Engineer: The target is a DUF6241 domain-containing protein from Lysinibacillus: MNEAIHSMSHQKVEAKVKWGHTQITQAKVDRLLDVAKMNDYKYKELYVSILERWSKGDFTHAVEDHNAIWEMQGGDESRNSGEAIRLLSPEEEQAYIEHNLESDLYDK

The starting minibinder is: SFEIFLNDVKNRVKNIDLYSSDAPKEAREIAKIASDYIDKNKLTEKQAKKLSKALIELLEEGQEALDELPDPSALKAALEEVYNAQKRLMGYLQ

The predicted pose of the binder on its target:
């Protein structure tokens, strides 16, 4: 759950350092929402809240969504460059997709 | 114990020279000892977060080195192994 949300959020936010790249698709978001509702995750309310908004195409809180997961992993205690600081523009998002997702060579 | 193991990981992260030709070997060793510990032990949520923080520090500093190195391919491959270990810890934190 954490890895999937974190890696997908990188498509919508600006962060200086991004490890993990997963394309946001309606099918993945809807599947993860079902999984979040069906399981007893400690952070179930957080996951359902994020994924319900993303399932409706609402990414206006993607910075907060990214940083909630990033802090859960201990990222905020490092004070390093992985924090999300703003939303990407549509043009920046498209550039991110072309560089990191359509050229899946970085996953090899 | 976990604390002895964590201190070993932290010291290796602190002391690695990411611009050295030894950096890929050192990063892979960090990934190996972290992965081996995760394989052999059940971590608490608090322990998983502490180990995750140490690996995140390496990954973020590592990305800065990748952006500056003339041939980053070996270090990038090694840091992907570190990321795979850190990714396993994300499963403990949910």
């Amino acid at each position: 759950m954490n890895e999937a949300i974190h890696s997908m959020s990188h498509q919508k936010v600006e962060a200086k350092v991004k490890w993990g790249h997963t394309q946001i698709t309606q099918a993945k978001v809807d599947r993860l929402l079902d999984v979040a509702k069906m399981n007893d995750y400690k952070y179930k309310e957080l996951y359902v809240s994020i994924l319900e908004r993303w399932s409706k195409g609402d990414f206006t809180h993607a910075v907060e969504d990214h940083n909630a997961i990033w802090e859960m992993q201990g990222g905020d205690e490092s004070r390093n460059s992985g924090e999300a600081i703003r939303l990407l523009s549509p043009e920046e998002e498209q550039a991110y997709i072309e560089h990191n997702l359509e050229s899946d060579l970085y996953d090899k | 114990s976990f604390e002895i193991f964590l201190n070993d990981v932290k010291n290796r992260v602190k002391n690695i020279d990411l611009y050295s030709s030894d950096a890929p070997k050192e990063a892979r060793e960090i990934a190996k000892i972290a992965s081996d510990y995760i394989d052999k032990n059940k971590l608490t949520e608090k322990q998983a977060k502490k180990l995750s923080k140490a690996l995140i520090e390496l990954l973020e500093e590592g990305q800065e080195a990748l952006d500056e190195l003339p041939d980053p391919s070996a270090l990038k491959a090694a840091l992907e192994e570190v990321y795979n270990a850190q990714k396993r810890l994300m499963g403990y934190l949910q």

Analyst: All structures and outcomes here are computed predictions, and real binding may differ.

Engineer: Tell me whether p.Lys49Val with p.Leu59Lys and p.Leu79Phe affects binding.

Analyst: It seems to: predicted binding weakens sharply. In the parent sequence, Lys49 pairs with target Glu77, and both leucines rest against target Trp19. This candidate has no reliable placement, perhaps because it removes a salt bridge and puts charge beside an aromatic ring.

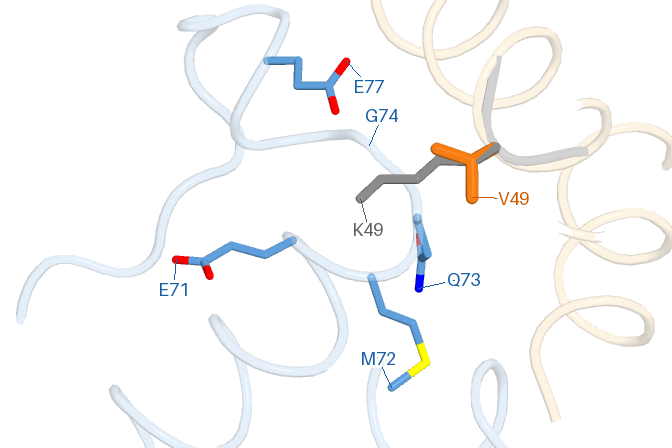
Mutation p.Lys49Val overlaid on the parent pose near target Gly74 and Glu77, with the old side chain gray, the new orange and target residues blue. Here and below, any dashes link polar atoms that lie close in one sampled model; the text follows the consensus of the predictions, so the two can differ.

Engineer: Is the candidate with p.Lys76Glu and p.Leu93Met a poorer binder than the parent sequence?

Analyst: Yes, it is predicted to be far poorer, with no convincing bound arrangement. Binder Lys76 has no steady contact, and Leu93 bonds to target Asn2 through its backbone, so the contacts don't explain this.

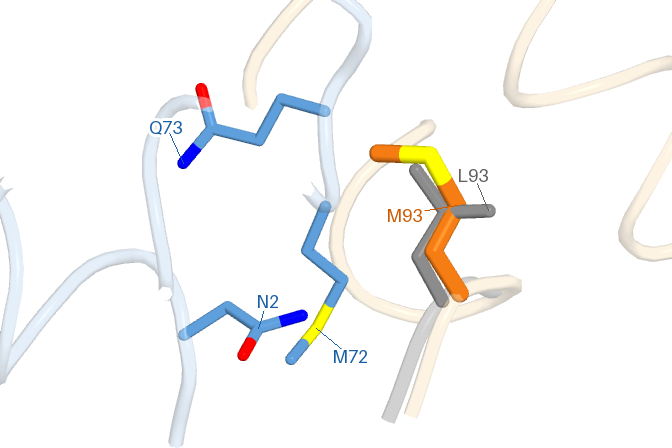
Mutation p.Leu93Met overlaid on the parent pose near target Asn2, Met72 and Gln73.

Engineer: Do p.Glu64Asp, p.Met90Phe and p.Leu93Phe make a better binder?

Analyst: Yes, it is modelled as better and becomes the parent sequence. On helix 4, Phe93 keeps the backbone bond and adds packing against target Met72 and Gln73. Phe90 covers target Asn2, Glu3 and Gln73 like methionine, though without its backbone bond, while Asp64 only grazes target Lys16. The broad rings plausibly help, but no mutation is isolated.

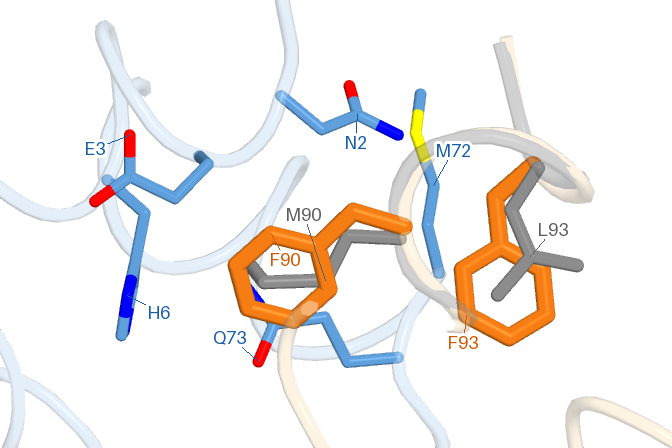
Mutations p.Met90Phe and p.Leu93Phe with target Asn2, Glu3, Met72 and Gln73.

Engineer: What happens with p.Lys53Arg and p.Glu80Tyr?

Analyst: Predicted binding deteriorates greatly. Binder position 53 trades its salt bridge to target Asp76 for packing and a hydrogen bond at target Gly74. Tyr80 meets target Trp19 just as glutamate does, which points tentatively to the arginine.

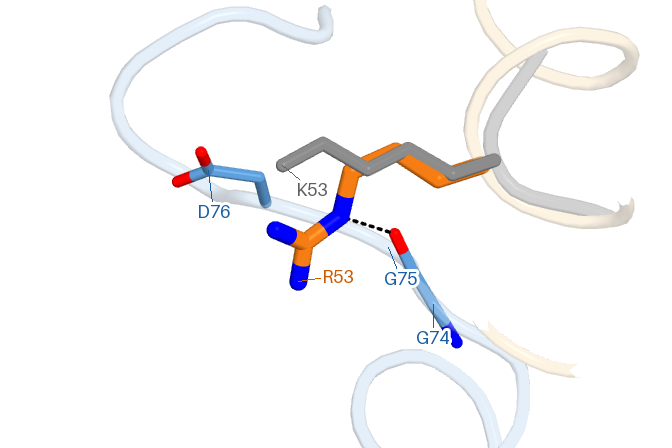
Mutation p.Lys53Arg with target Gly74, Gly75 and Asp76.

Engineer: Does the candidate with p.Ile56Tyr and p.Gln86Arg bind less well?

Analyst: No, it is expected to bind better, and both mutations carry forward. On helix 3, Tyr56 retains isoleucine's packing against target Trp70 and adds a hydrogen bond to it, so a ring with a polar tip may suit this spot. Arg86, like glutamine, bonds to target Gln73, now at its backbone. Either could contribute.

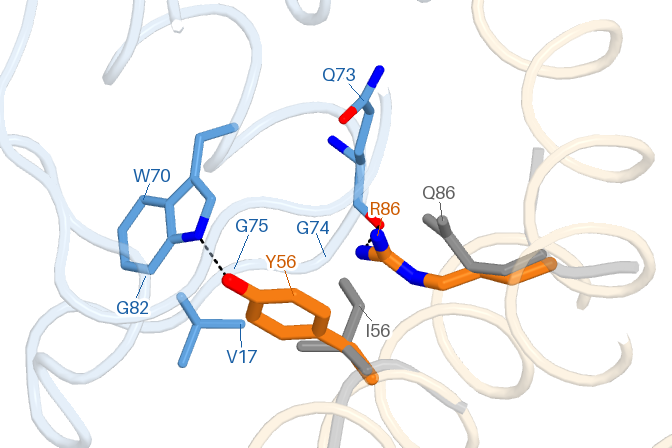
Mutations p.Ile56Tyr and p.Gln86Arg with target Trp70, Gln73 and Gly75.

Engineer: Tell me whether p.Lys53Leu with p.Leu59Phe changes binding.

Analyst: Apparently so: computed binding is much weaker, and the placement is uncertain. Leucine cannot reproduce Lys53's salt bridge to target Asp76, and phenylalanine may crowd target Trp19 where Leu59 fits.

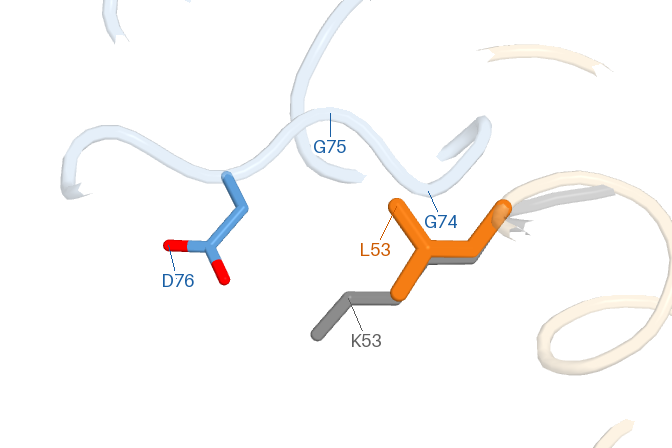
Mutation p.Lys53Leu overlaid on the parent pose near target Gly74 and Asp76.

Engineer: Is the candidate with p.Glu57Asp and p.Lys87Arg a poorer binder?

Analyst: No, it is predicted to be better, making it the new parent sequence. Binder Glu57 has no steady partner, whereas the shorter Asp57 forms a salt bridge with target Arg79 and a hydrogen bond with target Asn80. Arg87 keeps lysine's packing against target Glu3 and adds a salt bridge. Both charge pairs may help.

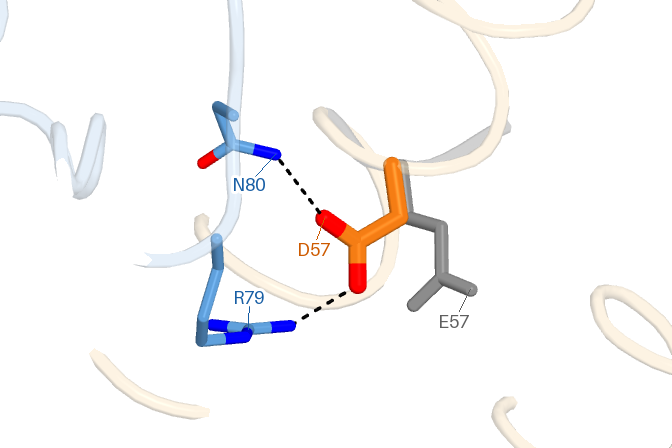
Mutation p.Glu57Asp with target Arg79 and Asn80.

Engineer: Is the version with p.Asp57Trp and p.Tyr83Leu better than that parent sequence?

Analyst: No, it is modelled as much poorer. Trp57 leans against target Arg79 but loses both of aspartate's polar links. The smaller Leu83 still touches target Trp19 but no longer reaches neighbouring Gly20.

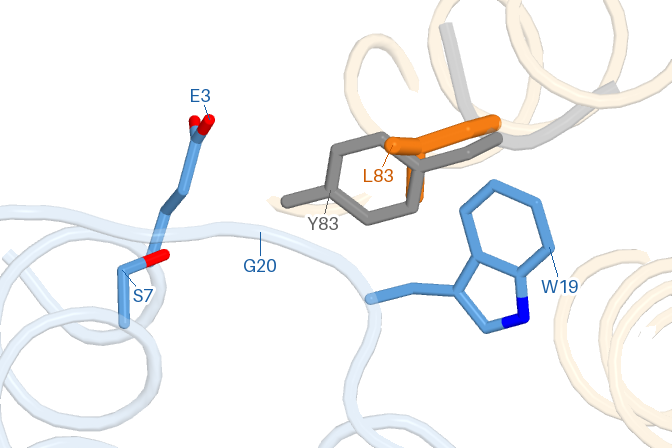
Mutation p.Tyr83Leu with target Trp19 and Gly20.

Engineer: What happens when the binder carries p.Leu79Ile and p.Phe90Leu?

Analyst: Binding is expected to deteriorate steeply. Ile79 keeps target Trp19, and Leu90 keeps target Asn2, Glu3 and Gln73, so their contacts explain little. Binder Asp57 and Glu60 lose hydrogen bonds to target Asn80, suggesting a shifted fit.

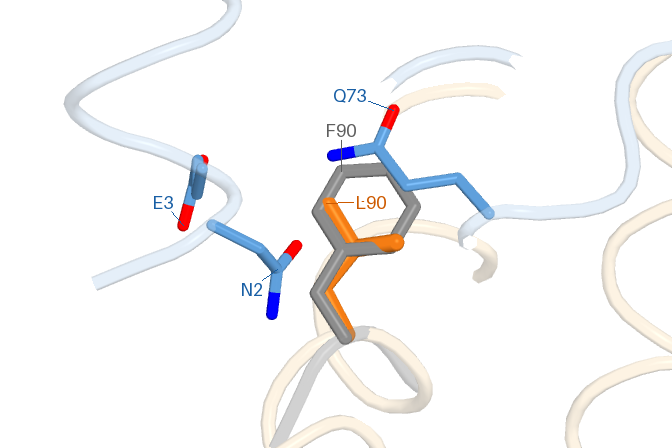
Mutation p.Phe90Leu with target Asn2, Glu3 and Gln73.

Engineer: Does the candidate with p.Ser52His, p.Gln63His and p.Tyr83Trp bind less well?

Analyst: Yes, far less well in the prediction, which finds no dependable docking. In the parent sequence, Ser52 bonds to the backbone of target Gln73, Gln63 touches target Val17, and Tyr83 covers target Trp19 and Gly20. Bulkier rings may not fit these sites.

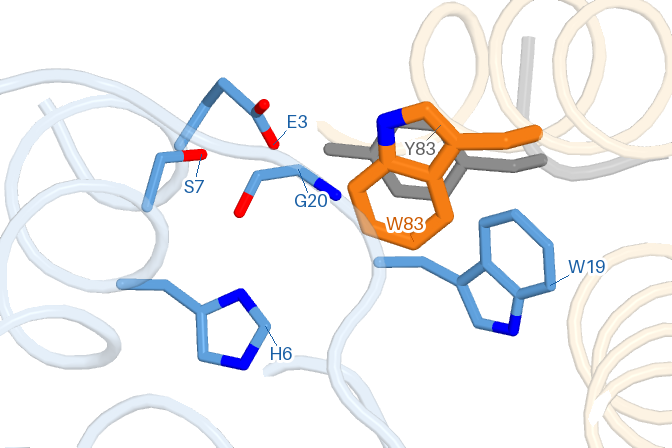
Mutation p.Tyr83Trp with target Glu3, Trp19 and Gly20.

Engineer: Tell me whether p.Tyr56Asp, p.Tyr83Phe and p.Phe93Arg affect binding.

Analyst: They seem to: predicted binding weakens greatly, leaving no trustworthy pose. The binder loses the rings lying against target Trp70 and Met72, plus the hydroxyl of Tyr83. Charges may be poor substitutes at those packing sites.

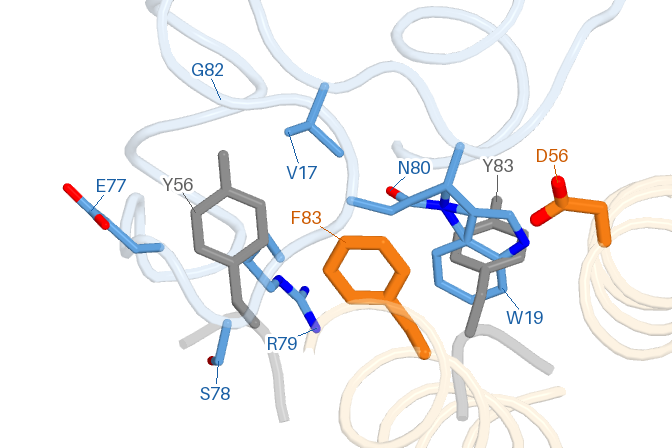
Mutations p.Tyr83Phe and p.Tyr56Asp with target Val17, Trp19 and Asn80.

Engineer: Do p.Lys49Arg and p.Gln63Arg make a poorer binder?

Analyst: Yes, a far poorer one is predicted, without a settled position. The original side chains lie against target Gly74 and Val17, respectively. Arginine may be too bulky, but the cause is unresolved.

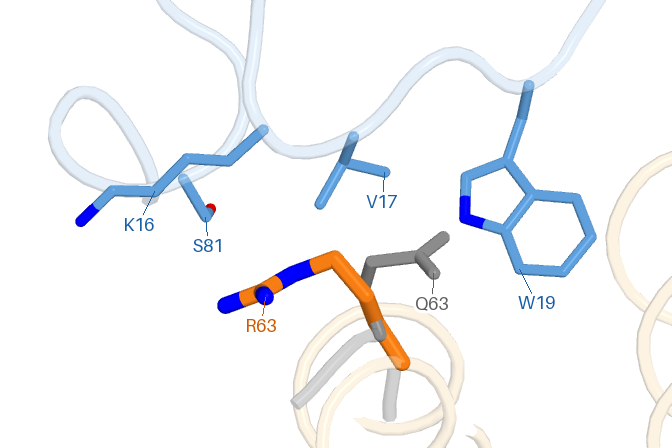
Mutation p.Gln63Arg with target Lys16, Val17 and Trp19.

Engineer: Is the version with p.Ala74Glu and p.Glu80Tyr better?

Analyst: No, it is computed to be on par, and the parent sequence stays. Binder position 74 has no steady contact either way, and position 80 still touches target Trp19. This tolerance of tyrosine adds suspicion to the earlier p.Lys53Arg, although the backgrounds differ.

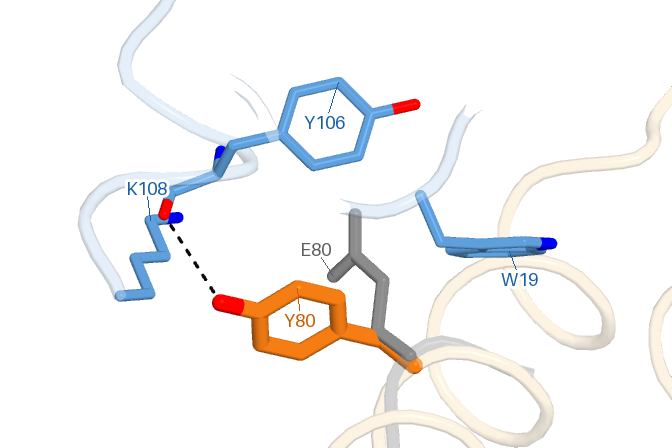
Mutation p.Glu80Tyr with target Trp19, Tyr106 and Lys108.

Engineer: What happens with p.Phe90Met and p.Phe93Arg?

Analyst: Modelled binding falls sharply, and no clear complex emerges. Both rings against target Gln73 are gone. The starting design docks with Met90, so the charge at binder position 93 is the likelier disruption.

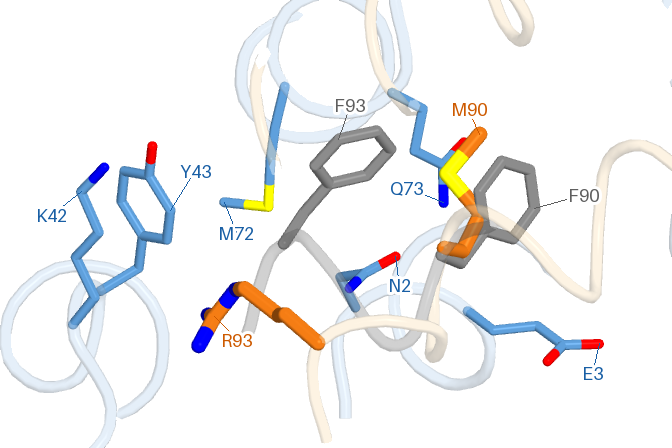
Mutations p.Phe93Arg and p.Phe90Met overlaid on the parent pose near target Glu3, Met72 and Gln73.

Engineer: Does the candidate with p.Leu59Gln and p.Leu79Arg bind less well?

Analyst: Yes, it is predicted to. Both replacements still touch target Trp19, but polar side chains probably suit its ring less than leucines do. Binder Glu60 also loses contacts with target Val17, Asn80 and Gly82.

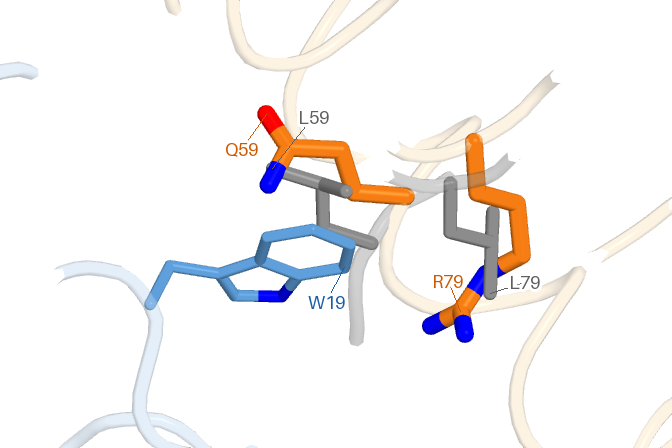
Mutations p.Leu59Gln and p.Leu79Arg with target Trp19.

Engineer: Tell me whether p.Asp57Glu with p.Phe90Met affects binding.

Analyst: It seems to: expected binding weakens greatly. Glu57 touches target Arg79 but loses the salt bridge and the bond to target Asn80, suggesting that length matters alongside charge. Met90 keeps phenylalanine's partners, while binder Tyr56 loses its hydrogen bond to target Trp70. Either mutation could be responsible.

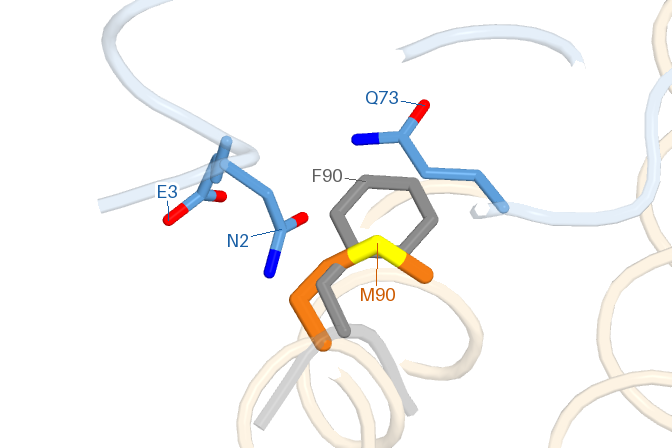
Mutation p.Phe90Met with target Asn2, Glu3 and Gln73.

Engineer: Which design is best overall?

Analyst: The one combining p.Ile56Tyr, p.Glu57Asp, p.Glu64Asp, p.Gln86Arg, p.Lys87Arg, p.Met90Phe and p.Leu93Phe. It has a confidently modelled interface and is predicted to bind far better than the start.

Its sequence is: SFEIFLNDVKNRVKNIDLYSSDAPKEAREIAKIASDYIDKNKLTEKQAKKLSKALYDLLEEGQDALDELPDPSALKAALEEVYNARRRLFGYFQ

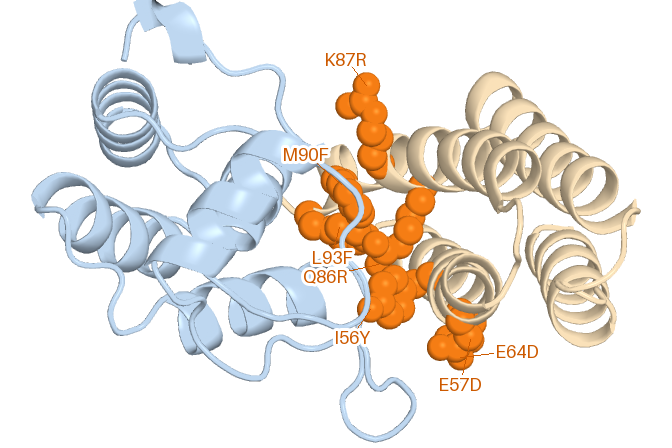
The final complex, with the target pale blue, the binder pale orange and side chains differing from the start as orange spheres.

Engineer: What does this target want from a binder?

Analyst: The predictions favor nonpolar and aromatic packing from helices 3 and 4. Binder Leu59, Leu66, Leu79 and Tyr83 gather around target Trp19, Tyr56 both packs and hydrogen-bonds with target Trp70, and Phe90 and Phe93 cover target Gln73, whose backbone bonds to binder Ser52 and Arg86. They also favor matched charges, with binder Glu45, Asp57, Asp64 and Arg87 facing target Lys42, Arg79, Lys16 and Glu3, respectively, while binder Glu60 bonds along the target's Asn80 to Gly82 loop.

They disfavor polar replacements for binder Leu59 and Leu79, losing the rings at 56, 83, 90 or 93, enlarging Ser52 or Asp57, and replacing Lys49, Lys53 or Gln63. Because the mutations come in groups, each single-position preference remains an inference.